Researcher: The binder covers a mostly helical surface on an importin-11-like protein from a chordate, or possibly one domain of it.

Target: MDFATASSVVLETLTKATSQDQTILKPAEQQLKQWETQPGFYSILVTIFSNHAISLNVRWLAVLYFKNGVDRYWRRTAPNMMIKESPGLIRRRAVTISEI

Starting antibody Fv: VH: QVQLVQSGAEVKKPGSSVKVSCKASGGTFSKRVIIWVRQAPGQGLEWMGRIVPILDSTNYAQKFQGRVTITADKSTTTAYMELSSLRSEDTAVYYCARLVYEGGGFPLDDWGQGTLVTVSS VL: DIQMTQSPSTLSASVGDRVTITCRASQSISSSLAWYQQKPGKAPKLLIYKASILQSGVPSRFSGSGSGTEFTLTISSLQPDDFATYYCQQLKDYPYTFGQGTKLEIK

The predicted pose of the binder on its target:
Amino acid sequence: MDFATASSVVLETLTKATSQDQTILKPAEQQLKQWETQPGFYSILVTIFSNHAISLNVRWLAVLYFKNGVDRYWRRTAPNMMIKESPGLIRRRAVTISEI
Amino acid sequence: QVQLVQSGAEVKKPGSSVKVSCKASGGTFSKRVIIWVRQAPGQGLEWMGRIVPILDSTNYAQKFQGRVTITADKSTTTAYMELSSLRSEDTAVYYCARLVYEGGGFPLDDWGQGTLVTVSS
Amino acid sequence: DIQMTQSPSTLSASVGDRVTITCRASQSISSSLAWYQQKPGKAPKLLIYKASILQSGVPSRFSGSGSGTEFTLTISSLQPDDFATYYCQQLKDYPYTFGQGTKLEIK
């Protein structure tokens, strides 16, 4: 058993967000929403969707959170623009995973 | 080898605040998860809150919301728990601990030695 | 918050006895439950997680069972080292609440 890291917390939360049980799904989505404004969340999402040992459903959901978060918070036209990381670098990673 | 080393015992007056430290060894601290639990004398364990520093993410038990602040200092690899407006009921041993991950939950393993905080008039 | 209720609060037993401690959740927690052992003056020690999986290094005389709202910790043949207080903890939703504890005493 390994000690939990931020990546394992996000991975477990993403996994729960793929559940069809609303009592599991809804709290997970709420937690993911709170992390959308944190730059460290996006670094973790990249790690997750780049790891081929993780199930495709979870990796795909990580890509969707990455892309939607960049669109919502990190573009110049976004309502709550935050310039903490380069959007170009973040987008290049998302394009790479979508080409699988 | 991972160790969590906590600050020493404190005696406090009602209405004051206490800040307990928890120094973690090894690894990348900002990616860690630290939990705080307390135990009043002769009583059970009480989950207080957790922090994930890289996500600037805290969760607090409702009972402590508004009185507890959990923070982390990456440069010293130290987490802190501050409890304000102390009352005699806050007399307890305060523990920090690390979560372990085995899918589907985060049980507590690798506990600090505990910090006794005594609140007396 | 999910409330966890343990029974009994205190249990007296002799070396060699089989003992069972029960933990009940106020709502379903599936199998998201851990058991801890605590001796006076020491931090708790993880025994069991996911209701039934033994932590590495825990003696096989310890076992856990249950799902949903009712869970048990069983010690099949009590040893002197097992006299301690035992806690359950739910791991489904924050805050990860504990039961009030069961003190296992020698008699």

What holds them together?

Modeller: All structures and outcomes here are computed, not measured. With each chain numbered sequentially, heavy-chain CDR-H1 and CDR-H3 lie along the target's N-terminal stretch, while CDR-H2 reaches target Trp35, Phe41 and Ile44.

Researcher: In the first trial, would heavy-chain L55Y make a stronger or a weaker candidate?

Modeller: Far weaker, the prediction says. Leu55 in CDR-H2 nestles against target Trp35, Phe41 and Ile44, whereas the tyrosine variant has no reliable placement. A larger ring with a hydroxyl probably fits this hydrophobic patch poorly.

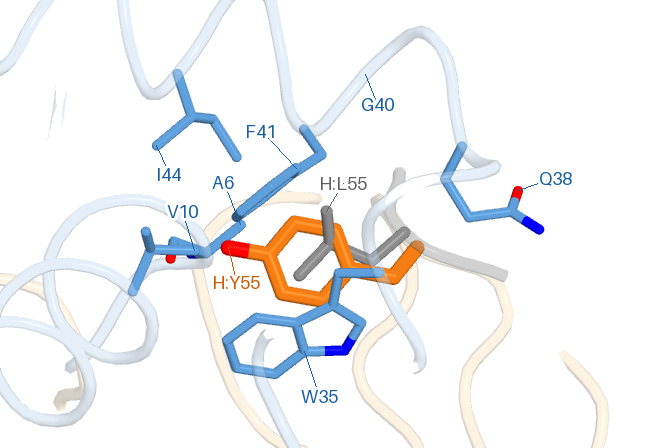
Heavy-chain L55Y overlaid on the earlier pose, with the old side chain gray, the new one orange and target residues, including Trp35, Phe41 and Ile44, blue. Each close-up shows one of several predicted models, with close polar atoms joined by dashes; the text goes by what most predictions agree on, which may be fewer bonds.

Researcher: How does heavy-chain D110F alter recognition of the target?

Modeller: Predicted recognition is essentially unchanged, so the start remains the running best. Asp110 in CDR-H3 touches target Phe3, but phenylalanine finds no lasting partner. The binder shifts, bringing heavy-chain Lys31 against target Phe3 and light-chain Asp93 near the similarly charged target Glu12. These changes may cancel.

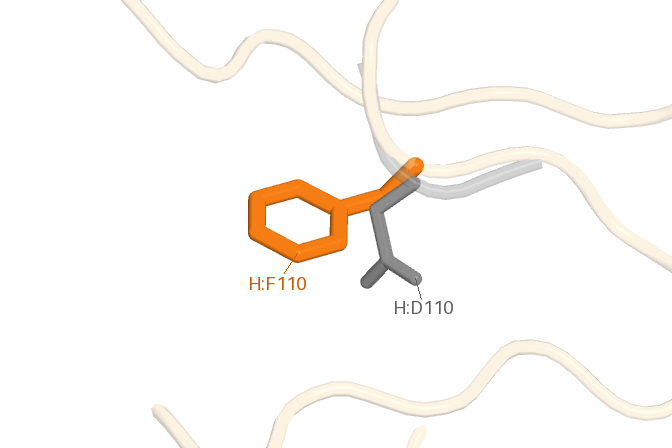
Heavy-chain D110F, with the old binder overlaid on the new pose and no target residue close enough to draw.

Researcher: Do heavy-chain R32M and P107A together improve binding?

Modeller: Yes, predicted binding rises greatly, making this the running best. Position 32 in CDR-H1 has no stable target contact before or after, and position 107 in CDR-H3 loses a faint one with target Met1. The binder repositions: light-chain Asp93 gains a salt bridge to target Lys16, while heavy-chain Phe106 leaves target Val9 and Glu12. The benefit looks indirect, and neither replacement can be credited alone.

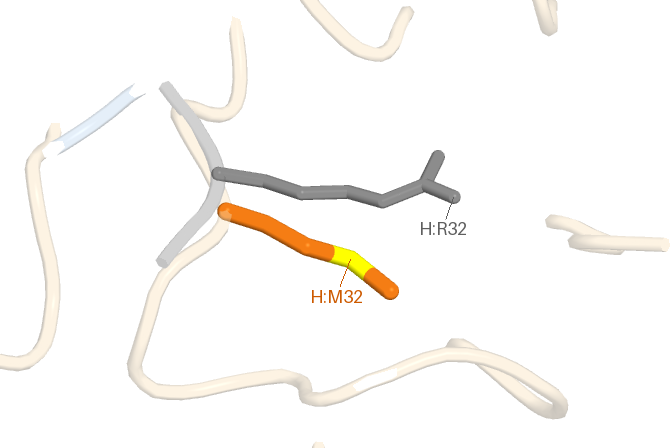
Heavy-chain R32M, with no target residue near enough to show.

Researcher: Is binding impaired by heavy-chain K31Q?

Modeller: No, it is predicted to be preserved, and the running best stands. Lys31 in CDR-H1 rests on target Ala4 and shares a backbone hydrogen bond with target Ala6. Glutamine only grazes Ala6, so those contacts seem dispensable.

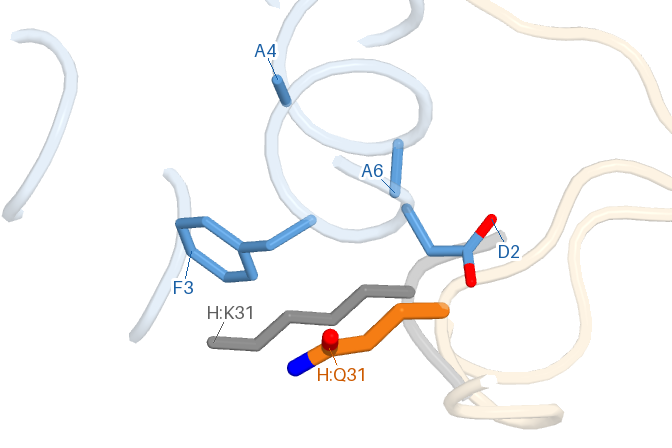
Heavy-chain K31Q beside target Asp2, Phe3, Ala4 and Ala6.

Researcher: Would heavy-chain I54P be stronger or weaker?

Modeller: Much weaker, as modelled. Ile54 in CDR-H2 covers target Gly40, and with proline no dependable complex emerges. Proline restricts the backbone and removes its amide hydrogen, which may distort the loop.

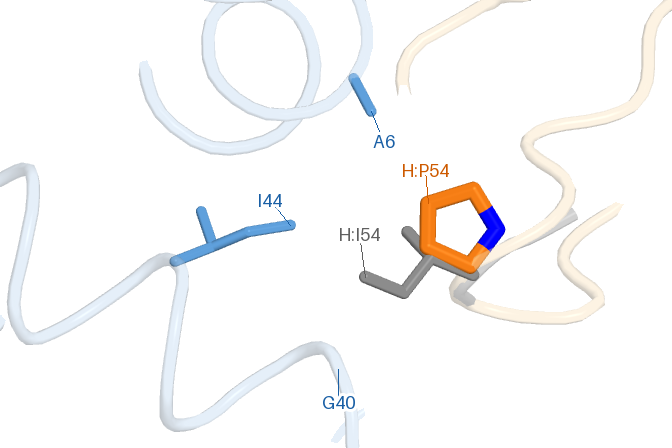
Heavy-chain I54P near target Ala6, Gly40 and Ile44.

Researcher: How do heavy-chain Y101R and light-chain Y94F affect recognition?

Modeller: Computed recognition stays about level, so neither is kept. Arginine in CDR-H3 lies against target Ser8, as tyrosine does. In CDR-L3, position 94 trades a slight touch on target Val9 for one on Lys16. Heavy-chain Asn59 gains a hydrogen bond to target Gln31, without evident net benefit.

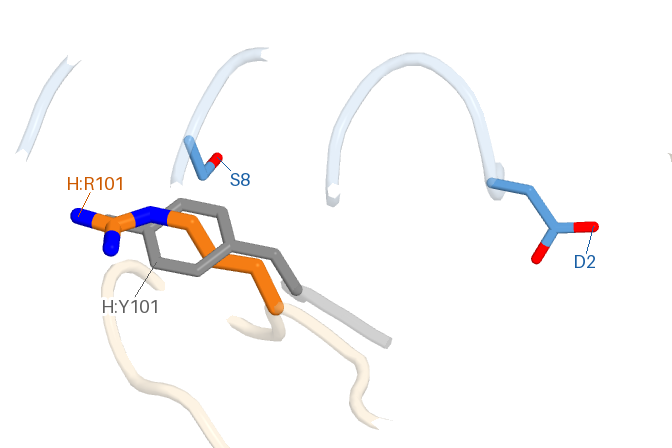
Heavy-chain Y101R with target Asp2 and Ser8.

Researcher: Does heavy-chain R50W make it bind better?

Modeller: No, it is expected to bind worse. Arg50 in CDR-H2 only skims target Val9. Tryptophan packs against that valine, and heavy-chain Phe106 rejoins it. The added contacts don't explain the loss, though arginine's charge or flexibility may matter.

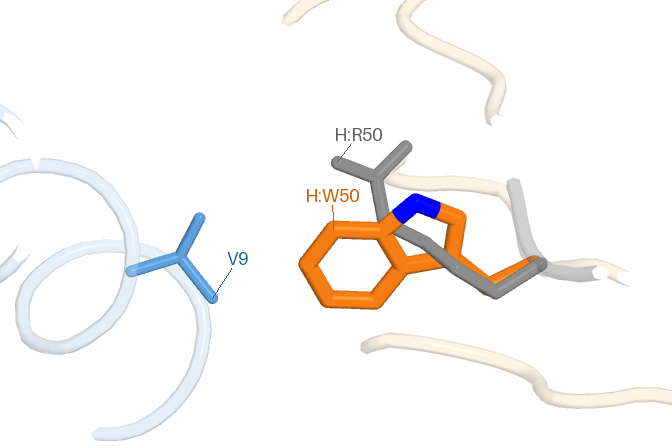
Heavy-chain R50W next to target Val9.

Researcher: Is binding impaired by heavy-chain K31Q with P53I?

Modeller: Not at all; predicted binding is enhanced, and both enter the running best. Position 31 moves from target Ala4 and Ala6 to Asp2 and Phe3, while position 53 in CDR-H2 has no persistent contact either way. Heavy-chain Ile54 gains target Phe3, and heavy-chain Tyr101 gains packing and a backbone hydrogen bond with target Thr5, although heavy-chain Leu55 loses target Ile44. Since K31Q alone is neutral, P53I seems to contribute, perhaps by reshaping its loop, but it may need the glutamine.

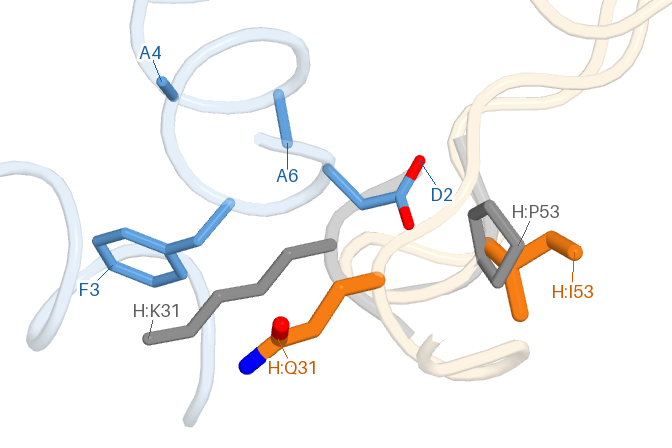
Heavy-chain K31Q and P53I with target Asp2, Phe3, Ala4 and Ala6.

Researcher: Would heavy-chain F106A strengthen or weaken the candidate?

Modeller: It weakens predicted binding sharply. In the running best, this CDR-H3 ring spans target Thr5, Ser8 and Val9 along one helix face. Alanine holds none of them, presumably being too short, and heavy-chain Ser57 loses its hydrogen bond to target Gln31.

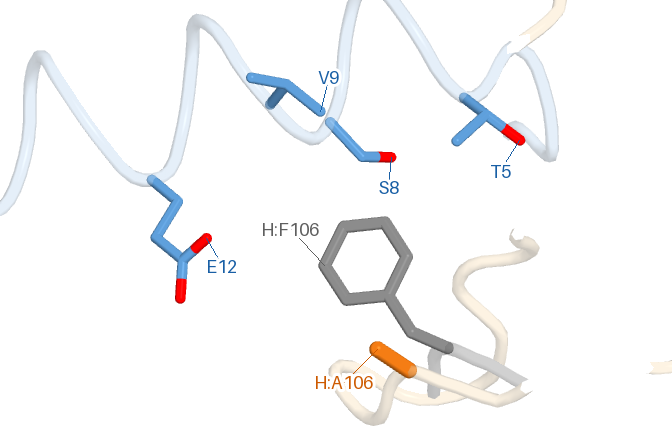
Heavy-chain F106A facing target Thr5, Ser8, Val9 and Glu12.

Researcher: What do heavy-chain Q31I and L55F do to recognition?

Modeller: Modelled recognition worsens greatly. Isoleucine keeps the contacts with target Asp2 and Phe3. Phenylalanine keeps target Trp35 and Phe41 and adds Val10, Gln38 and Ile44, but heavy-chain Ile54 loses target Phe3 and Gly40. The ring may crowd out its neighbour, consistent with L55Y, although this trial cannot separate the replacements.

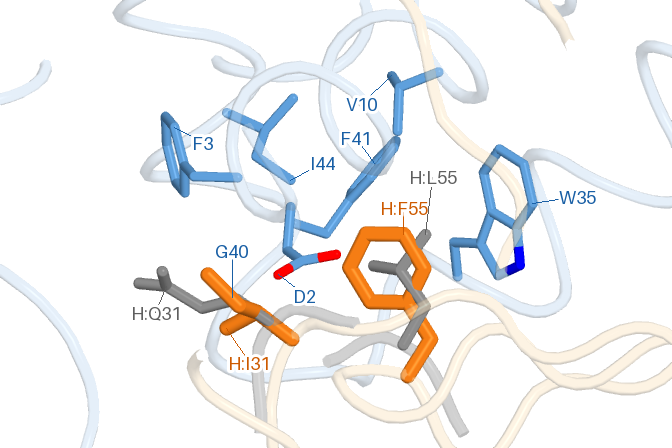
Heavy-chain L55F and Q31I among target residues including Asp2, Phe3, Trp35 and Phe41.

Researcher: Does light-chain Y94A improve binding?

Modeller: Yes, computed binding goes up, and this becomes the running best. Tyrosine merely brushes target Val9, and alanine makes no consistent contact. The contacts leave the gain unexplained; less bulk might let nearby loops settle.

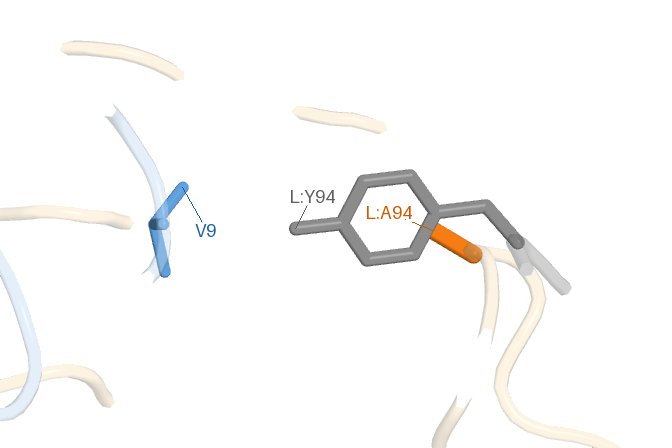
Light-chain Y94A near target Val9.

Researcher: Do heavy-chain Q31Y and M32F impair binding?

Modeller: Yes, the prediction has it impaired. Tyrosine adds target Met1 to Asp2 and Phe3, but phenylalanine lacks the contact that Met32 now makes with target Asp2. The binder shifts, separating heavy-chain Ile54 from target Phe3 and breaking a salt bridge between heavy-chain Arg98 and target Asp2. Together, the rings may be too bulky for CDR-H1.

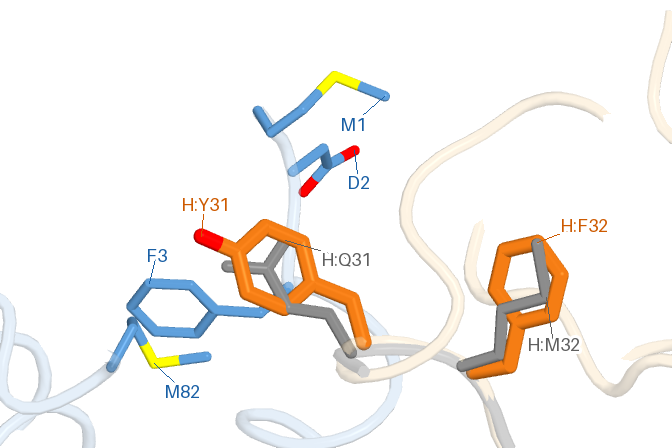
Heavy-chain Q31Y and M32F with target Met1, Asp2, Phe3 and Met82.

Researcher: Would heavy-chain R50H with V52M be stronger or weaker?

Modeller: Far weaker, by prediction. In CDR-H2, Arg50 grazes target Val9 and Val52 sits against target Ala6, but the variant cannot be placed with confidence. Methionine may be too long for that spot, though either replacement could be responsible.

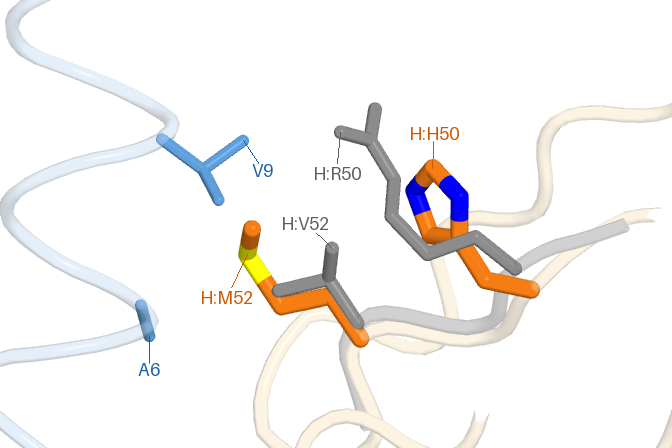
Heavy-chain V52M and R50H overlaid on the earlier pose, beside target Ala6 and Val9.

Researcher: How do heavy-chain R98N and Y101P change recognition?

Modeller: Predicted recognition is much worse, with no trustworthy bound arrangement. Neutral asparagine cannot reproduce Arg98's salt bridge to target Asp2. Proline may disrupt Tyr101's backbone hydrogen bond to target Thr5 and its packing against Thr5 and Ser8. Their separate effects on CDR-H3 are unknown.

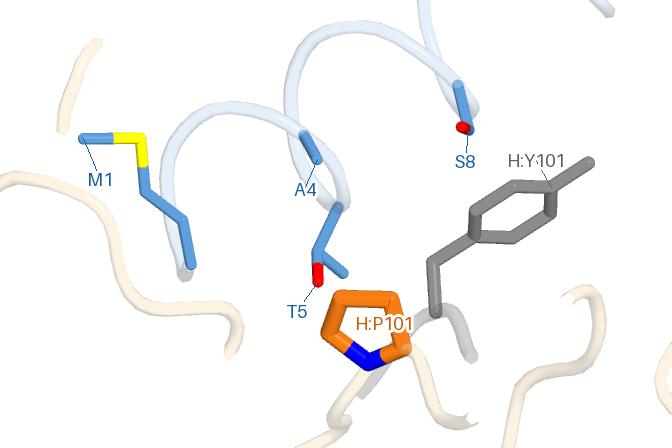
Heavy-chain Y101P overlaid on the earlier pose, with target Met1, Ala4, Thr5 and Ser8.

Researcher: Do heavy-chain R50Y and F106M give better binding?

Modeller: No, expected binding falls steeply. Tyrosine, like arginine, hardly reaches target Val9. Phe106 covers target Thr5, Ser8, Val9 and Glu12, whereas methionine only brushes Ser8. Heavy-chain Val52, Leu55 and Tyr101 gain target Val9, Ile44 and Ala4 respectively, apparently without compensating. Losing the ring plausibly hurts, as in F106A, but so may losing Arg50.

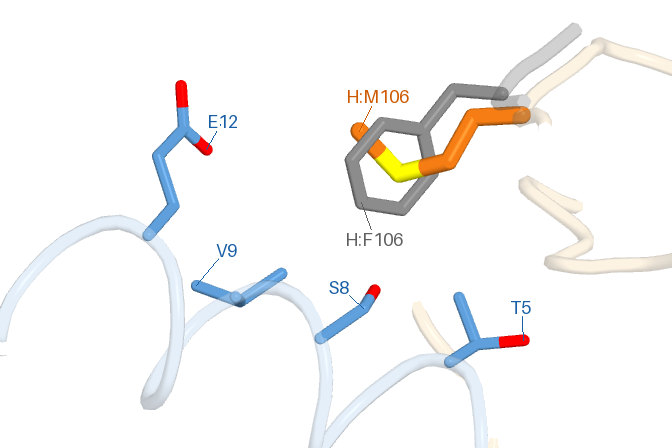
Heavy-chain F106M alongside target Thr5, Ser8, Val9 and Glu12.

Researcher: Which design is best overall?

Modeller: The one carrying heavy-chain K31Q, R32M, P53I and P107A with light-chain Y94A. It is predicted to bind far better than the start, with a confidently modelled interface.

Its sequence: VH: QVQLVQSGAEVKKPGSSVKVSCKASGGTFSQMVIIWVRQAPGQGLEWMGRIVIILDSTNYAQKFQGRVTITADKSTTTAYMELSSLRSEDTAVYYCARLVYEGGGFALDDWGQGTLVTVSS VL: DIQMTQSPSTLSASVGDRVTITCRASQSISSSLAWYQQKPGKAPKLLIYKASILQSGVPSRFSGSGSGTEFTLTISSLQPDDFATYYCQQLKDAPYTFGQGTKLEIK

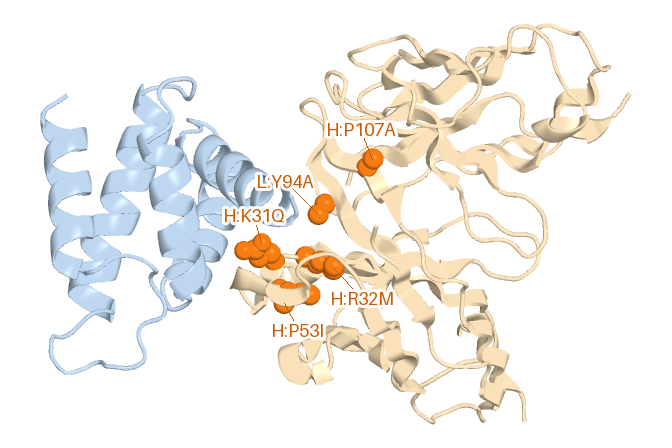
The whole final complex, with the target pale blue, the binder pale orange and side chains that differ from the start as orange spheres.

Researcher: What does this target want from a binder?

Modeller: On the heavy chain, the predictions favor an aromatic Phe106 along the target's first helix, and aliphatic Val52, Ile54 and Leu55 against target Ala6, Gly40 and the Trp35 patch respectively. They favor keeping Arg50, along with Tyr101 on target Thr5.

The preferred design pairs heavy-chain Arg98 with target Asp2 and light-chain Asp93 with target Lys16, while polar heavy-chain Ser57 and Asn59 hydrogen-bond to target Gln31. Heavy-chain Gln31 and Met32 cover target Asp2. Heavy-chain Ile53 and Ala107 and light-chain Ala94 accompany gains without gripping the target.

The predictions argue against aromatic rings at heavy-chain 50 or 55, paired rings at 31 and 32, a smaller residue at 106, and proline at 54 or possibly 101. Added contacts alone do not ensure better predicted binding.